# Editing an antibody Fv against Porphyromonas TonB

The target is the energy transducer TonB from Porphyromonas: MKKALFLGLGLCLLALPGLSPDAQGQQPSSHLQQEDQKIYEVVDTEPGFPGGMSAMMKYLAENIRYPEAAVKAGKQGRVMVSFVVEADGSISHAKVARGISADLNKEALRVVRAMPKWEPGRHQGKVVRTRYVLPVVYRLK

The starting Fv, with heavy (H:) and light (L:) chains each numbered sequentially and prefixes reserved for antibody residues: VH: EVQLQESGPSLVKPSQTLSLTCSVTGVDITNPTLNWIRKFPGNKFEYMGYIFISKVTFYNPSLKSRISFTRDTSKNQFYLKLNSVTTEDTATYYCAIERLFIWGAGTTVTVSS VL: DVVMTQSPVSLPVSLGDQASISCRSSQSLTNGFGSNYLHWFLQKPGQSPKLLIYKVSNRLSGVPDRFSGSGSGTDFTFKISRVEAEDLGVYFCFQDLQEPKTFGGGTKLEIK

Predicted starting complex, target first:
């Protein structure tokens, strides 16, 4: 059974156009090497945190560290983190796409970079490098 | 095409360990999350848990002290062990991959003396 | 654990009728961004479960458009606009927002 092409985790394919770092370096030596370096924005099967959304919610609840200064300042909201899920499931190119404050942004990058490997995305039967955007939520009680 | 097949005993005595194998063809099990689910008589499903790369695992707390998952990527198989079974473990056991989109055919296990 | 309550338990229909199945969760299935992690499976007699609809309303490829899903938060509905014989079986809702993942008790769709 083949999954329909979709924006399954809602934010995998948010339009962070197009800063492809692999477009700037040395000329690739073959078309196949260029295809292997491609970062996909739209895929047949989206990458996923191992165990799905329920597992990711548990990871975030257990691993987010709300900065003390942000708590005292009453800062809250969503830090949007863009990253690449590599073909081996590792996380790379993590950056803040839309932030709240320096301390919340730094914490959001830390918790994303600490994630286990993900299930990689698939396109036309192949495991591919896929861009993902994750909102990391900071809520005061 | 991806296919999953459960195998193991159809009858297990109480207090014994249930061991099941899921054999996978058509995809390498290295990348997907590998799941076990069971269905009790009366159409009640229980999600038992999953295993992923580097022994990232989840076990349903209802089973945590009795259950373990392992895998052998060279055989493209993954395994369920459930210790100290009782008649309440009588169910049809399914393996599944790719976030529960691809299921095996299921194997029925009866726990009876 | 998130309790998933389906109604009815049994749904007798005539071919060509509309069918409607309710699923209610004990906790919200929204991840805080508007996405609801509620899915629908069908298990036909003698077969393994098959996913039909994920995240409330997204049909998988090959699933006929007579199947639809709606709802949010804690209340979800699955509908078949015109029941055909191949639609008979037991329908299950399933949540993947909170560990452990949980299924509803099932709704058996059967001919009157």
């Amino acid at each position: 059974m083949k999954k329909a092409l979709f924006l399954g985790l809602g934010l995998c394919l948010l339009a962070l156009p197009g800063l492809s770092p692999d477009a700037q370096g040395q000329q690739p030596s073959s078309h196949l090497q260029q295809e292997d370096q491609k970062i996909y924005e739209v895929v047949d099967t989206e990458p996923g945190f191992p165990g799905g959304m329920s597992a990711m919610m548990k990871y975030l609840a257990e691993n987010i560290r709300y900065p003390e200064a942000a708590v005292k300042a009453g800062k809250q909201g969503r830090v949007m983190v863009s990253f690449v899920v590599e073909a081996d499931g590792s996380i790379s190119h993590a950056k803040v796409a839309r932030g709240i404050s320096a301390d919340l942004n730094k914490e959001a990058l830390r918790v994303v970079r600490a994630m286990p490997k993900w299930e990689p995305g698939r396109h036309q039967g192949k495991v591919v490098r896929t861009r993902y955007v994750l909102p990391v939520v900071y809520r005061l009680k | 095409e991806v296919q999953l097949q459960e195998s193991g005993p159809s009858l297990v005595k109480p207090s014994q360990t249930l061991s099941l194998t899921c054999s996978v063809t058509g995809v390498d099990i290295t990348n997907p999350t590998l799941n076990w689910i069971r269905k009790f008589p009366g159409n009640k499903f229980e999600y038992m848990g999953y295993i992923f790369i580097s022994k990232v695992t989840f076990y349903n707390p209802s089973l945590k002290s009795r259950i373990s998952f392992t895998r052998d990527t060279s055989k493209n198989q993954f395994y369920l062990k459930l210790n100290s079974v009782t008649t309440e473990d009588t169910a049809t056991y399914y393996c599944a991959i790719e976030r529960l989109f691809i299921w095996g055919a299921g194997t029925t296990v009866t726990v009876s003396s | 654990d998130v309790v998933m309550t389906q109604s009815p338990v049994s749904l007798p229909v005539s071919l060509g009728d509309q069918a409607s199945i309710s699923c209610r969760s004990s906790q919200s299935l929204t991840n805080g961004f508007g996405s609801n992690y509620l899915h629908w499976f069908l298990q036909k007699p003698g077969q393994s479960p098959k996913l039909l609809i994920y995240k409330v309303s997204n049909r998988l490829s090959g699933v006929p458009d007579r199947f639809s899903g709606s709802g949010s938060g804690t209340d979800f509905t699955f509908k078949i606009s015109r029941v055909e014989a191949e639609d008979l079986g037991v329908y299950f809702c399933f949540q993947d927002l909170q560990e452990p993942k949980t299924f509803g008790g099932g709704t058996k769709l059967e001919i009157k």

Every structure and outcome here comes from a model's prediction rather than an experiment.

## 1. H:T33H/H:Y50L/L:Y54F

The variant H:T33H/H:Y50L/L:Y54F ranked far worse than the starting design, the first reference. In CDR-H1, H:T33 had hydrogen-bonded to target E119 through both backbone and side chain. In CDR-H2, H:Y50 had bonded to the backbone of target P50 and rested against P50, G51 and A55. Framework residue L:Y54 had only grazed target F6.

The model could not place the variant reliably. Leucine lacks tyrosine's hydroxyl and histidine is bulkier than threonine, so either heavy-chain edit could have been responsible.

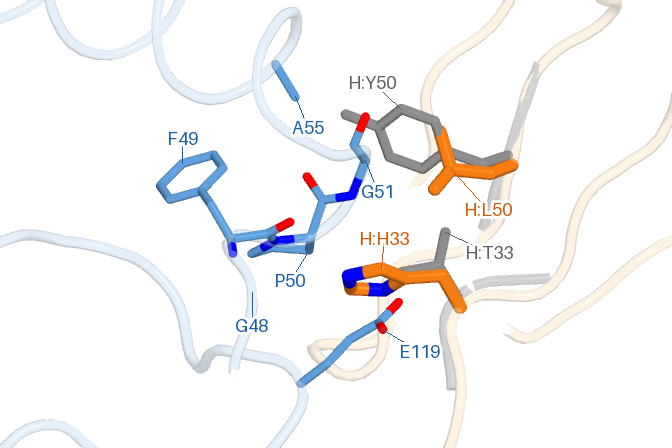
H:T33H and H:Y50L laid onto the reference pose near target P50, G51, A55 and E119, with old side chains gray, new ones orange and target residues blue. Only one of the repeated predictions is pictured each time, with dashes for its possible hydrogen bonds; the discussion ignores those that don't recur across predictions.

## 2. H:R99H/L:F33N

H:R99H/L:F33N underperformed the reference by a wide margin in silico. H:R99, in CDR-H3, had reached the backbone of target E46 with a hydrogen bond, while L:F33, in CDR-L1, had lain against P135 and V137 on a target strand. No dependable binding mode emerged. Small, polar asparagine seems a poor match for that nonpolar patch, although the shorter reach of histidine may also have mattered.

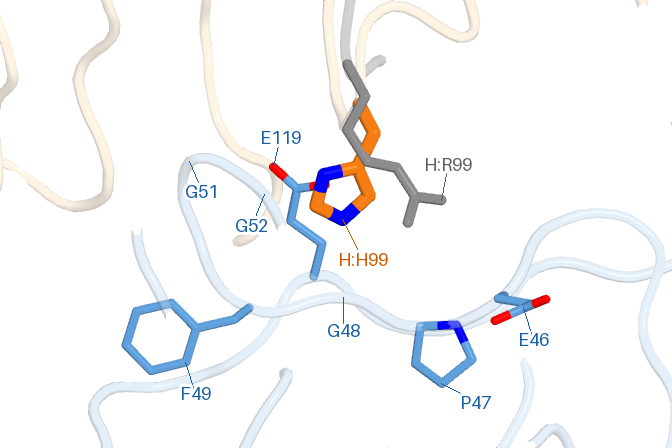
H:R99H beside target E46, P47, G48 and E119.

## 3. H:T33H/H:F101D

The predicted effect of H:T33H/H:F101D was strongly negative. H:T33 had supplied hydrogen bonds to target E119, whereas H:F101 in CDR-H3 had made no consistent target contact. The variant's position was uncertain. Histidine may have crowded the E119 site, or aspartate may have unsettled CDR-H3 by replacing an aromatic ring with a charge.

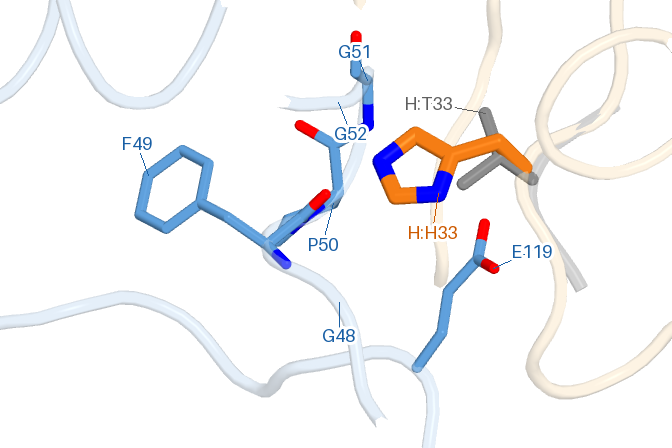
H:T33H laid onto the reference pose near target P50, G51 and E119.

## 4. H:Y50K/H:V56L

H:Y50K/H:V56L was predicted to bind much more weakly. Both original CDR-H2 residues had packed against target P50, with the tyrosine also bonding to its backbone. The model found no convincing arrangement afterward. A flexible, charged lysine probably cannot cover this surface as a flat ring does, though the larger leucine could share the blame.

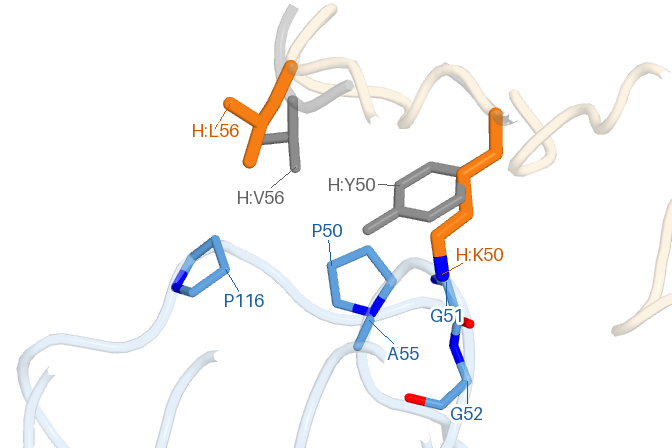
H:Y50K and H:V56L laid onto the reference pose near target P50, G51 and A55.

## 5. H:T57I/L:G32V

With H:T57I/L:G32V, the design ranked worse. H:T57 in CDR-H2 had no lasting contact with TonB, and L:G32 in CDR-L1 had made a backbone hydrogen bond to target R78. The variant could not be docked with certainty. Valine branches close to the backbone and might have strained the loop, but its effect was not separated from the isoleucine's.

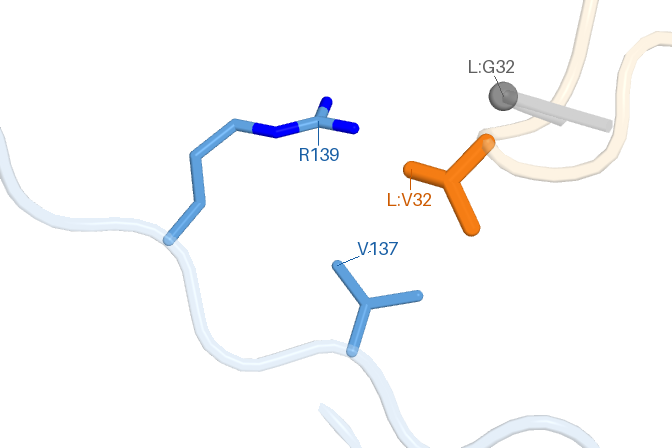
L:G32V near target V137 and R139.

## 6. L:Y37F/L:Y54R

L:Y37F/L:Y54R was predicted to be very harmful. L:Y37 in CDR-L1 had leaned on the target's helical M53, and L:Y54 had just brushed F6. No trustworthy complex resulted. Since phenylalanine keeps the ring and L:Y54 contributed little contact, the old interactions do not readily explain so large a drop.

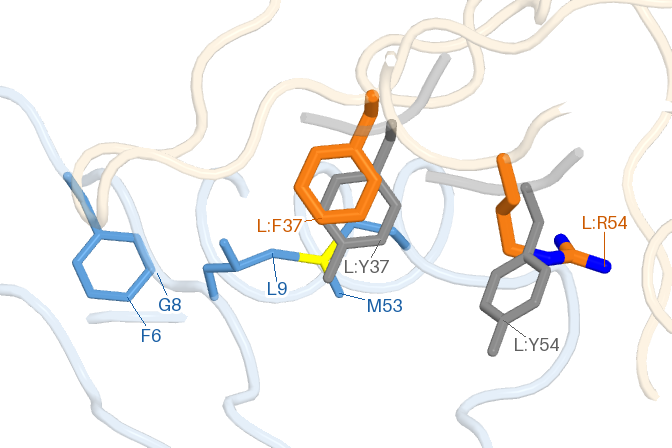
L:Y37F and L:Y54R near target F6, L9 and M53.

## 7. H:Y50E

On its own, H:Y50E ranked far below the reference. The tyrosine had combined packing on target P50, G51 and A55 with a bond to the P50 backbone, and without it the binding mode was unresolved. Glutamate offers no ring and normally cannot donate a hydrogen bond to a backbone carbonyl. Together with the leucine and lysine variants, this suggests that the site suits an aromatic hydrogen-bond donor.

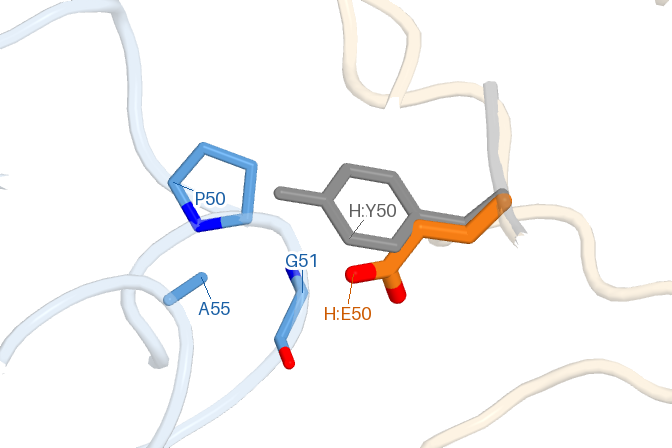
H:Y50E laid onto the reference pose beside target P50, G51 and A55.

## 8. H:P32K

H:P32K outperformed the reference in silico and took its place. The CDR-H1 proline had made only glancing contact with target E119. The lysine sat near target R122, a pairing of like charges that cannot itself explain the gain. The pose shifted, however, and L:Y37 acquired a hydrogen bond to the backbone of target G10. Removing proline may have let the loop settle differently.

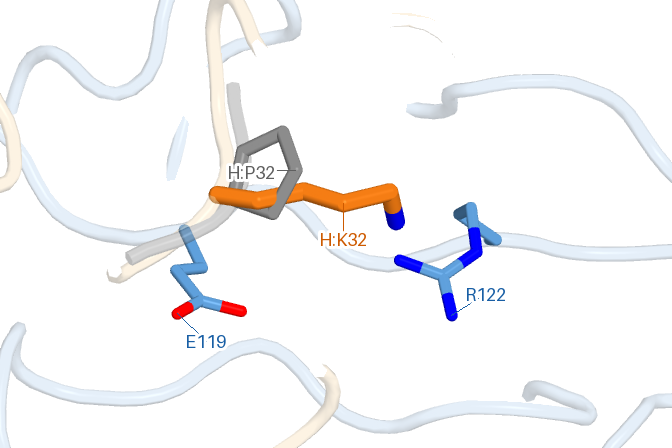
H:P32K near target E119 and R122.

## 9. H:R99H/L:F33N/L:S35N

Against the new reference, H:R99H/L:F33N/L:S35N ranked far worse. H:R99 had packed on target L13 and bonded to the E46 backbone, but histidine only skimmed G48 and E119. L:F33 had covered target L9, R78, P135 and V137, of which asparagine kept just P135. Neither residue at CDR-L1 position L:35 engaged the target steadily.

As the complex rearranged, it lost the salt bridge from H:E98 to R122 and the hydrogen bonds from L:Y37 to G10 and L:E99 to S54. Reduced packing is a plausible cause, but H:R99H and L:F33N were never tested apart.

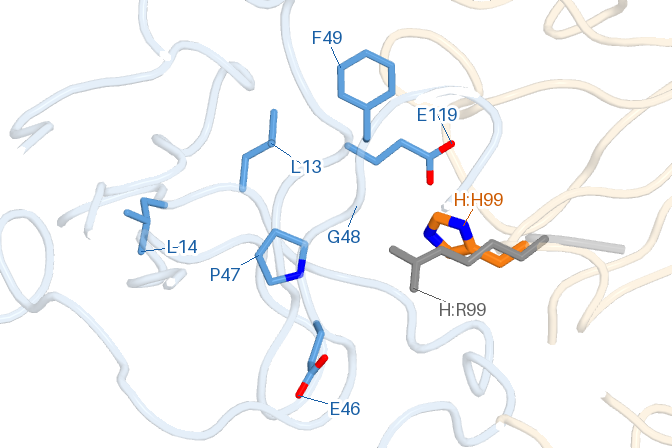
H:R99H near target L13, E46, G48 and E119.

## 10. H:R99W

H:R99W was predicted to be harmless but no improvement, so it was not kept. Tryptophan exchanged the arginine's contacts with target L13 and E46 for broad packing on L7, G8, L9, G48, F49, G51, G52 and E119. In the altered pose, H:I53 left target K117 and L:F33 left R78. Gains and losses may have canceled, and the E46 bond appeared dispensable.

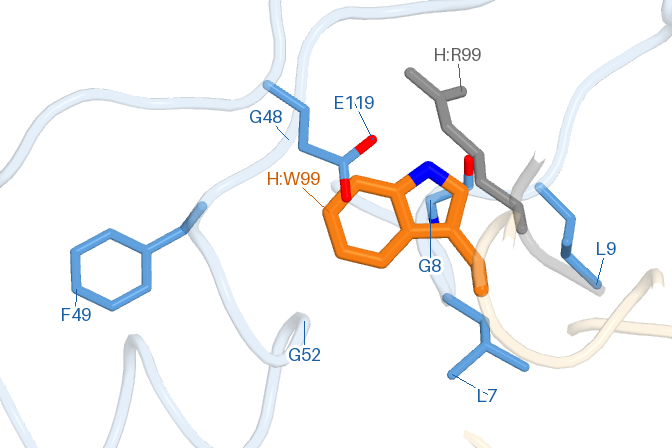
H:R99W among target L7, L9, G48, F49 and E119.

## 11. L:G32F/L:S35N/L:E99L

The predicted effect of L:G32F/L:S35N/L:E99L was positive, and all three edits were carried forward. L:F32 preserved the glycine's backbone bond to target R78 and added packing against helical M57. In CDR-L3, L:L99 gave up the glutamate's hydrogen bond to target S54 but still lay along S54, A55 and K58. L:N35, like the serine, had no regular target partner.

The pose moved, parting L:F33 from R78 and breaking the bond between L:Y37 and G10. More nonpolar contact with the helix could account for the gain, though no single edit can be credited.

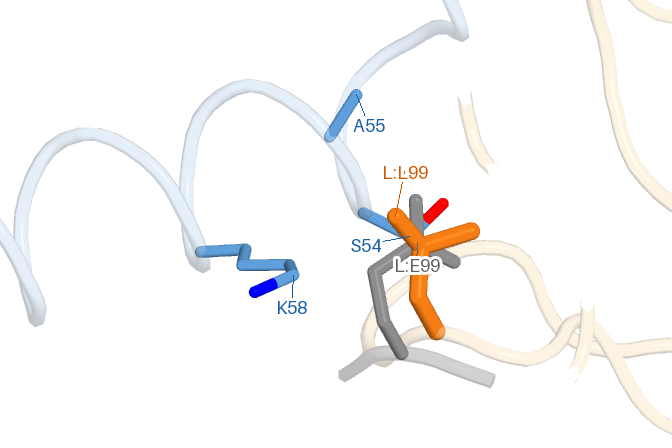
L:E99L beside target S54, A55 and K58.

## 12. H:T57L/H:R99S

H:T57L/H:R99S ranked better and became the reference. Serine dropped the arginine's bond to the target E46 backbone, and neither new residue, like H:T57 before, held a steady contact with TonB. The contacts therefore leave the improvement unexplained. The pose did change, so an indirect effect through loop shape is possible.

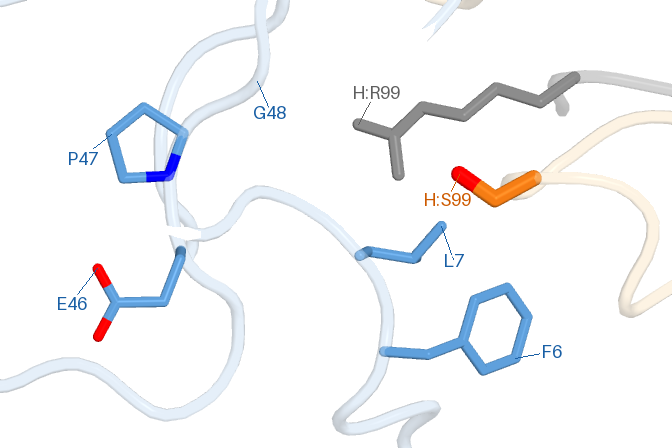
H:R99S near target F6, L7 and E46.

## 13. H:L100I

H:L100I left the ranking about unchanged and was not adopted. Neither side chain at this CDR-H3 position touched the target consistently. Despite some movement of the complex, exchanging similar hydrophobic residues here seemed to matter little.

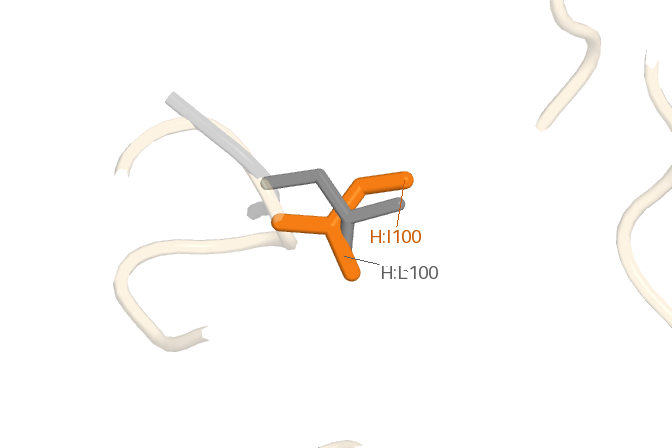
H:L100I, with no target residue close enough to be drawn.

## 14. H:K32H/L:Y54V/L:L99F

For H:K32H/L:Y54V/L:L99F, the model predicted much weaker binding. H:K32 had been near target R122, L:Y54 had lightly touched F6, and L:L99 had fitted against S54, A55 and K58. The variant had no reliable placement. Phenylalanine may have been too bulky against the helix, but this variant also reversed course at H:32 and removed the ring at L:54, so the cause remains open.

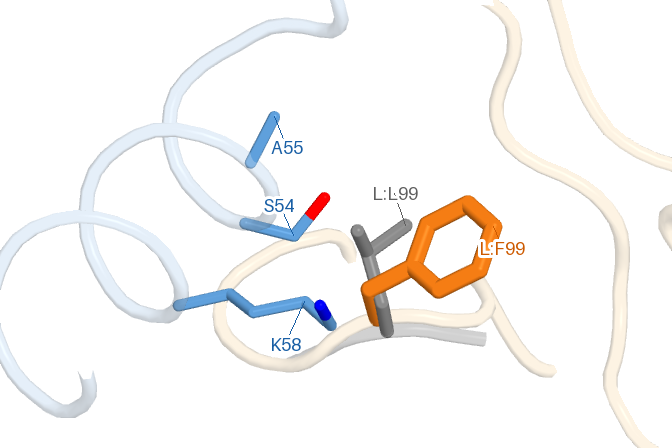
L:L99F laid onto the reference pose beside target S54, A55 and K58.

## 15. H:F52R

H:F52R alone underperformed badly in silico. The CDR-H2 phenylalanine had nestled against target P50, K117, W118 and E119, spanning two loop segments. With arginine, the model could not settle on a complex. Although E119 offered an opposite charge, that apparently did not compensate for losing the aromatic packing, and nearby K117 may have repelled the new side chain.

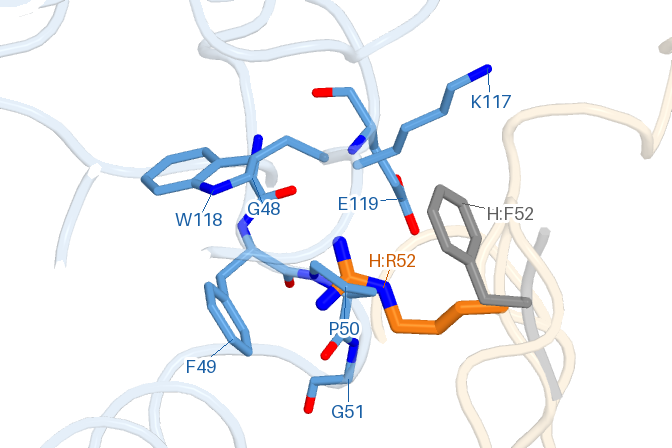
H:F52R laid onto the reference pose near target P50, K117, W118 and E119.

## 16. L:F33Y

L:F33Y was predicted to be harmful. Tyrosine retained the packing on target P135 and added a hydrogen bond to the V133 backbone. The pose shifted, with H:I53 gaining contact with target K117 and H:V56 losing P50. The extra bond may have come at the cost of a better fit elsewhere.

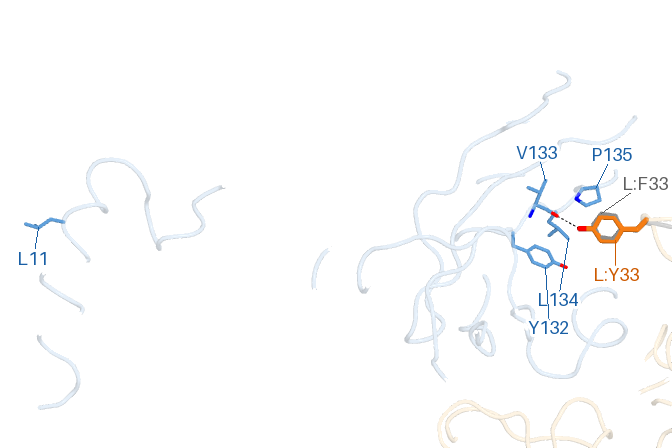
L:F33Y beside target Y132, V133, L134 and P135.

## 17. L:L60V

The predicted effect of L:L60V was neutral, and the reference stayed. The CDR-L2 leucine had scarcely reached target F6, and the shorter valine made no steady contact in the shifted pose. That marginal touch seems to have contributed little.

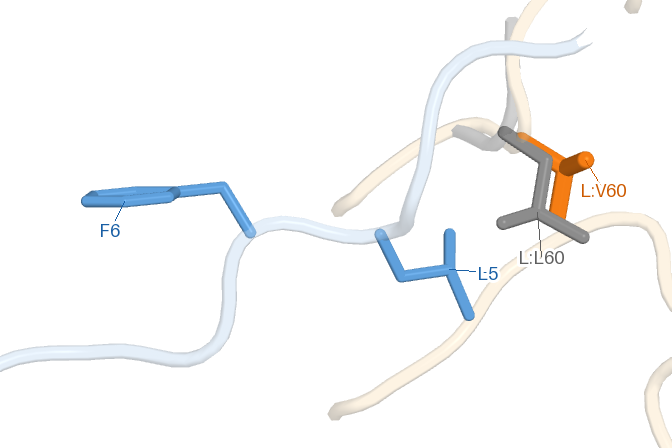
L:L60V near target L5 and F6.

## What the predictions favor for TonB

The best design came from variant 12. It carried H:P32K/H:T57L/H:R99S/L:G32F/L:S35N/L:E99L and ranked far better than the start, with a confidently modelled interface.

Its sequence: VH: EVQLQESGPSLVKPSQTLSLTCSVTGVDITNKTLNWIRKFPGNKFEYMGYIFISKVLFYNPSLKSRISFTRDTSKNQFYLKLNSVTTEDTATYYCAIESLFIWGAGTTVTVSS VL: DVVMTQSPVSLPVSLGDQASISCRSSQSLTNFFGNNYLHWFLQKPGQSPKLLIYKVSNRLSGVPDRFSGSGSGTDFTFKISRVEAEDLGVYFCFQDLQLPKTFGGGTKLEIK

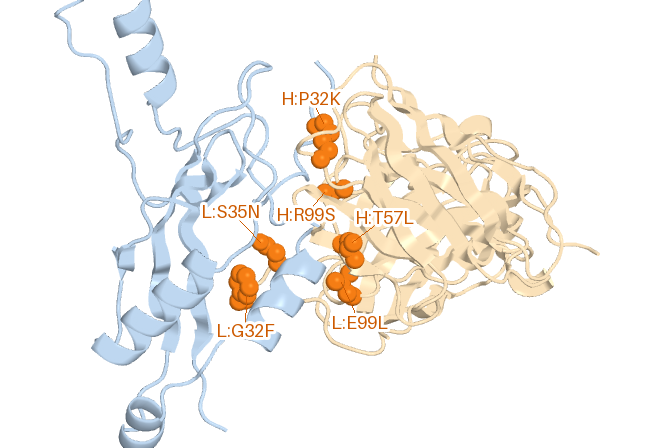
The final complex, with the target pale blue, the binder pale orange and side chains that differ from the start shown as orange spheres.

On the heavy chain, the predictions favored aromatic residues against the target's loops: H:Y50 on P50, G51 and A55, and H:F52 between P50 and K117–E119. These positions had the clearest evidence, since a single charged replacement at either was very harmful. Small, polar H:T33 bonded to E119 and G51, and H:E98 formed a salt bridge with R122. Lysine was preferred to proline at H:32, while H:99 did not need arginine.

On the light chain, the favored design met the target helix with hydrophobic side chains. L:F32 packed on M57 and L60 as well as the strand residues L134 and P135, L:Y37 on M53, L:L97 on M57, and L:L99 on S54, A55 and K58. L:F33 covered P135 and outranked tyrosine there. Polar L:D96 and L:K101, never edited, supplied hydrogen bonds around G51, M53 and S54.

The predictions argue for keeping charge out of H:50 and H:52, and against assuming that another hydrogen bond or more contact will help. Histidine at H:33, asparagine at L:33 and replacements of L:Y54 also call for caution, though each was tried only alongside other edits.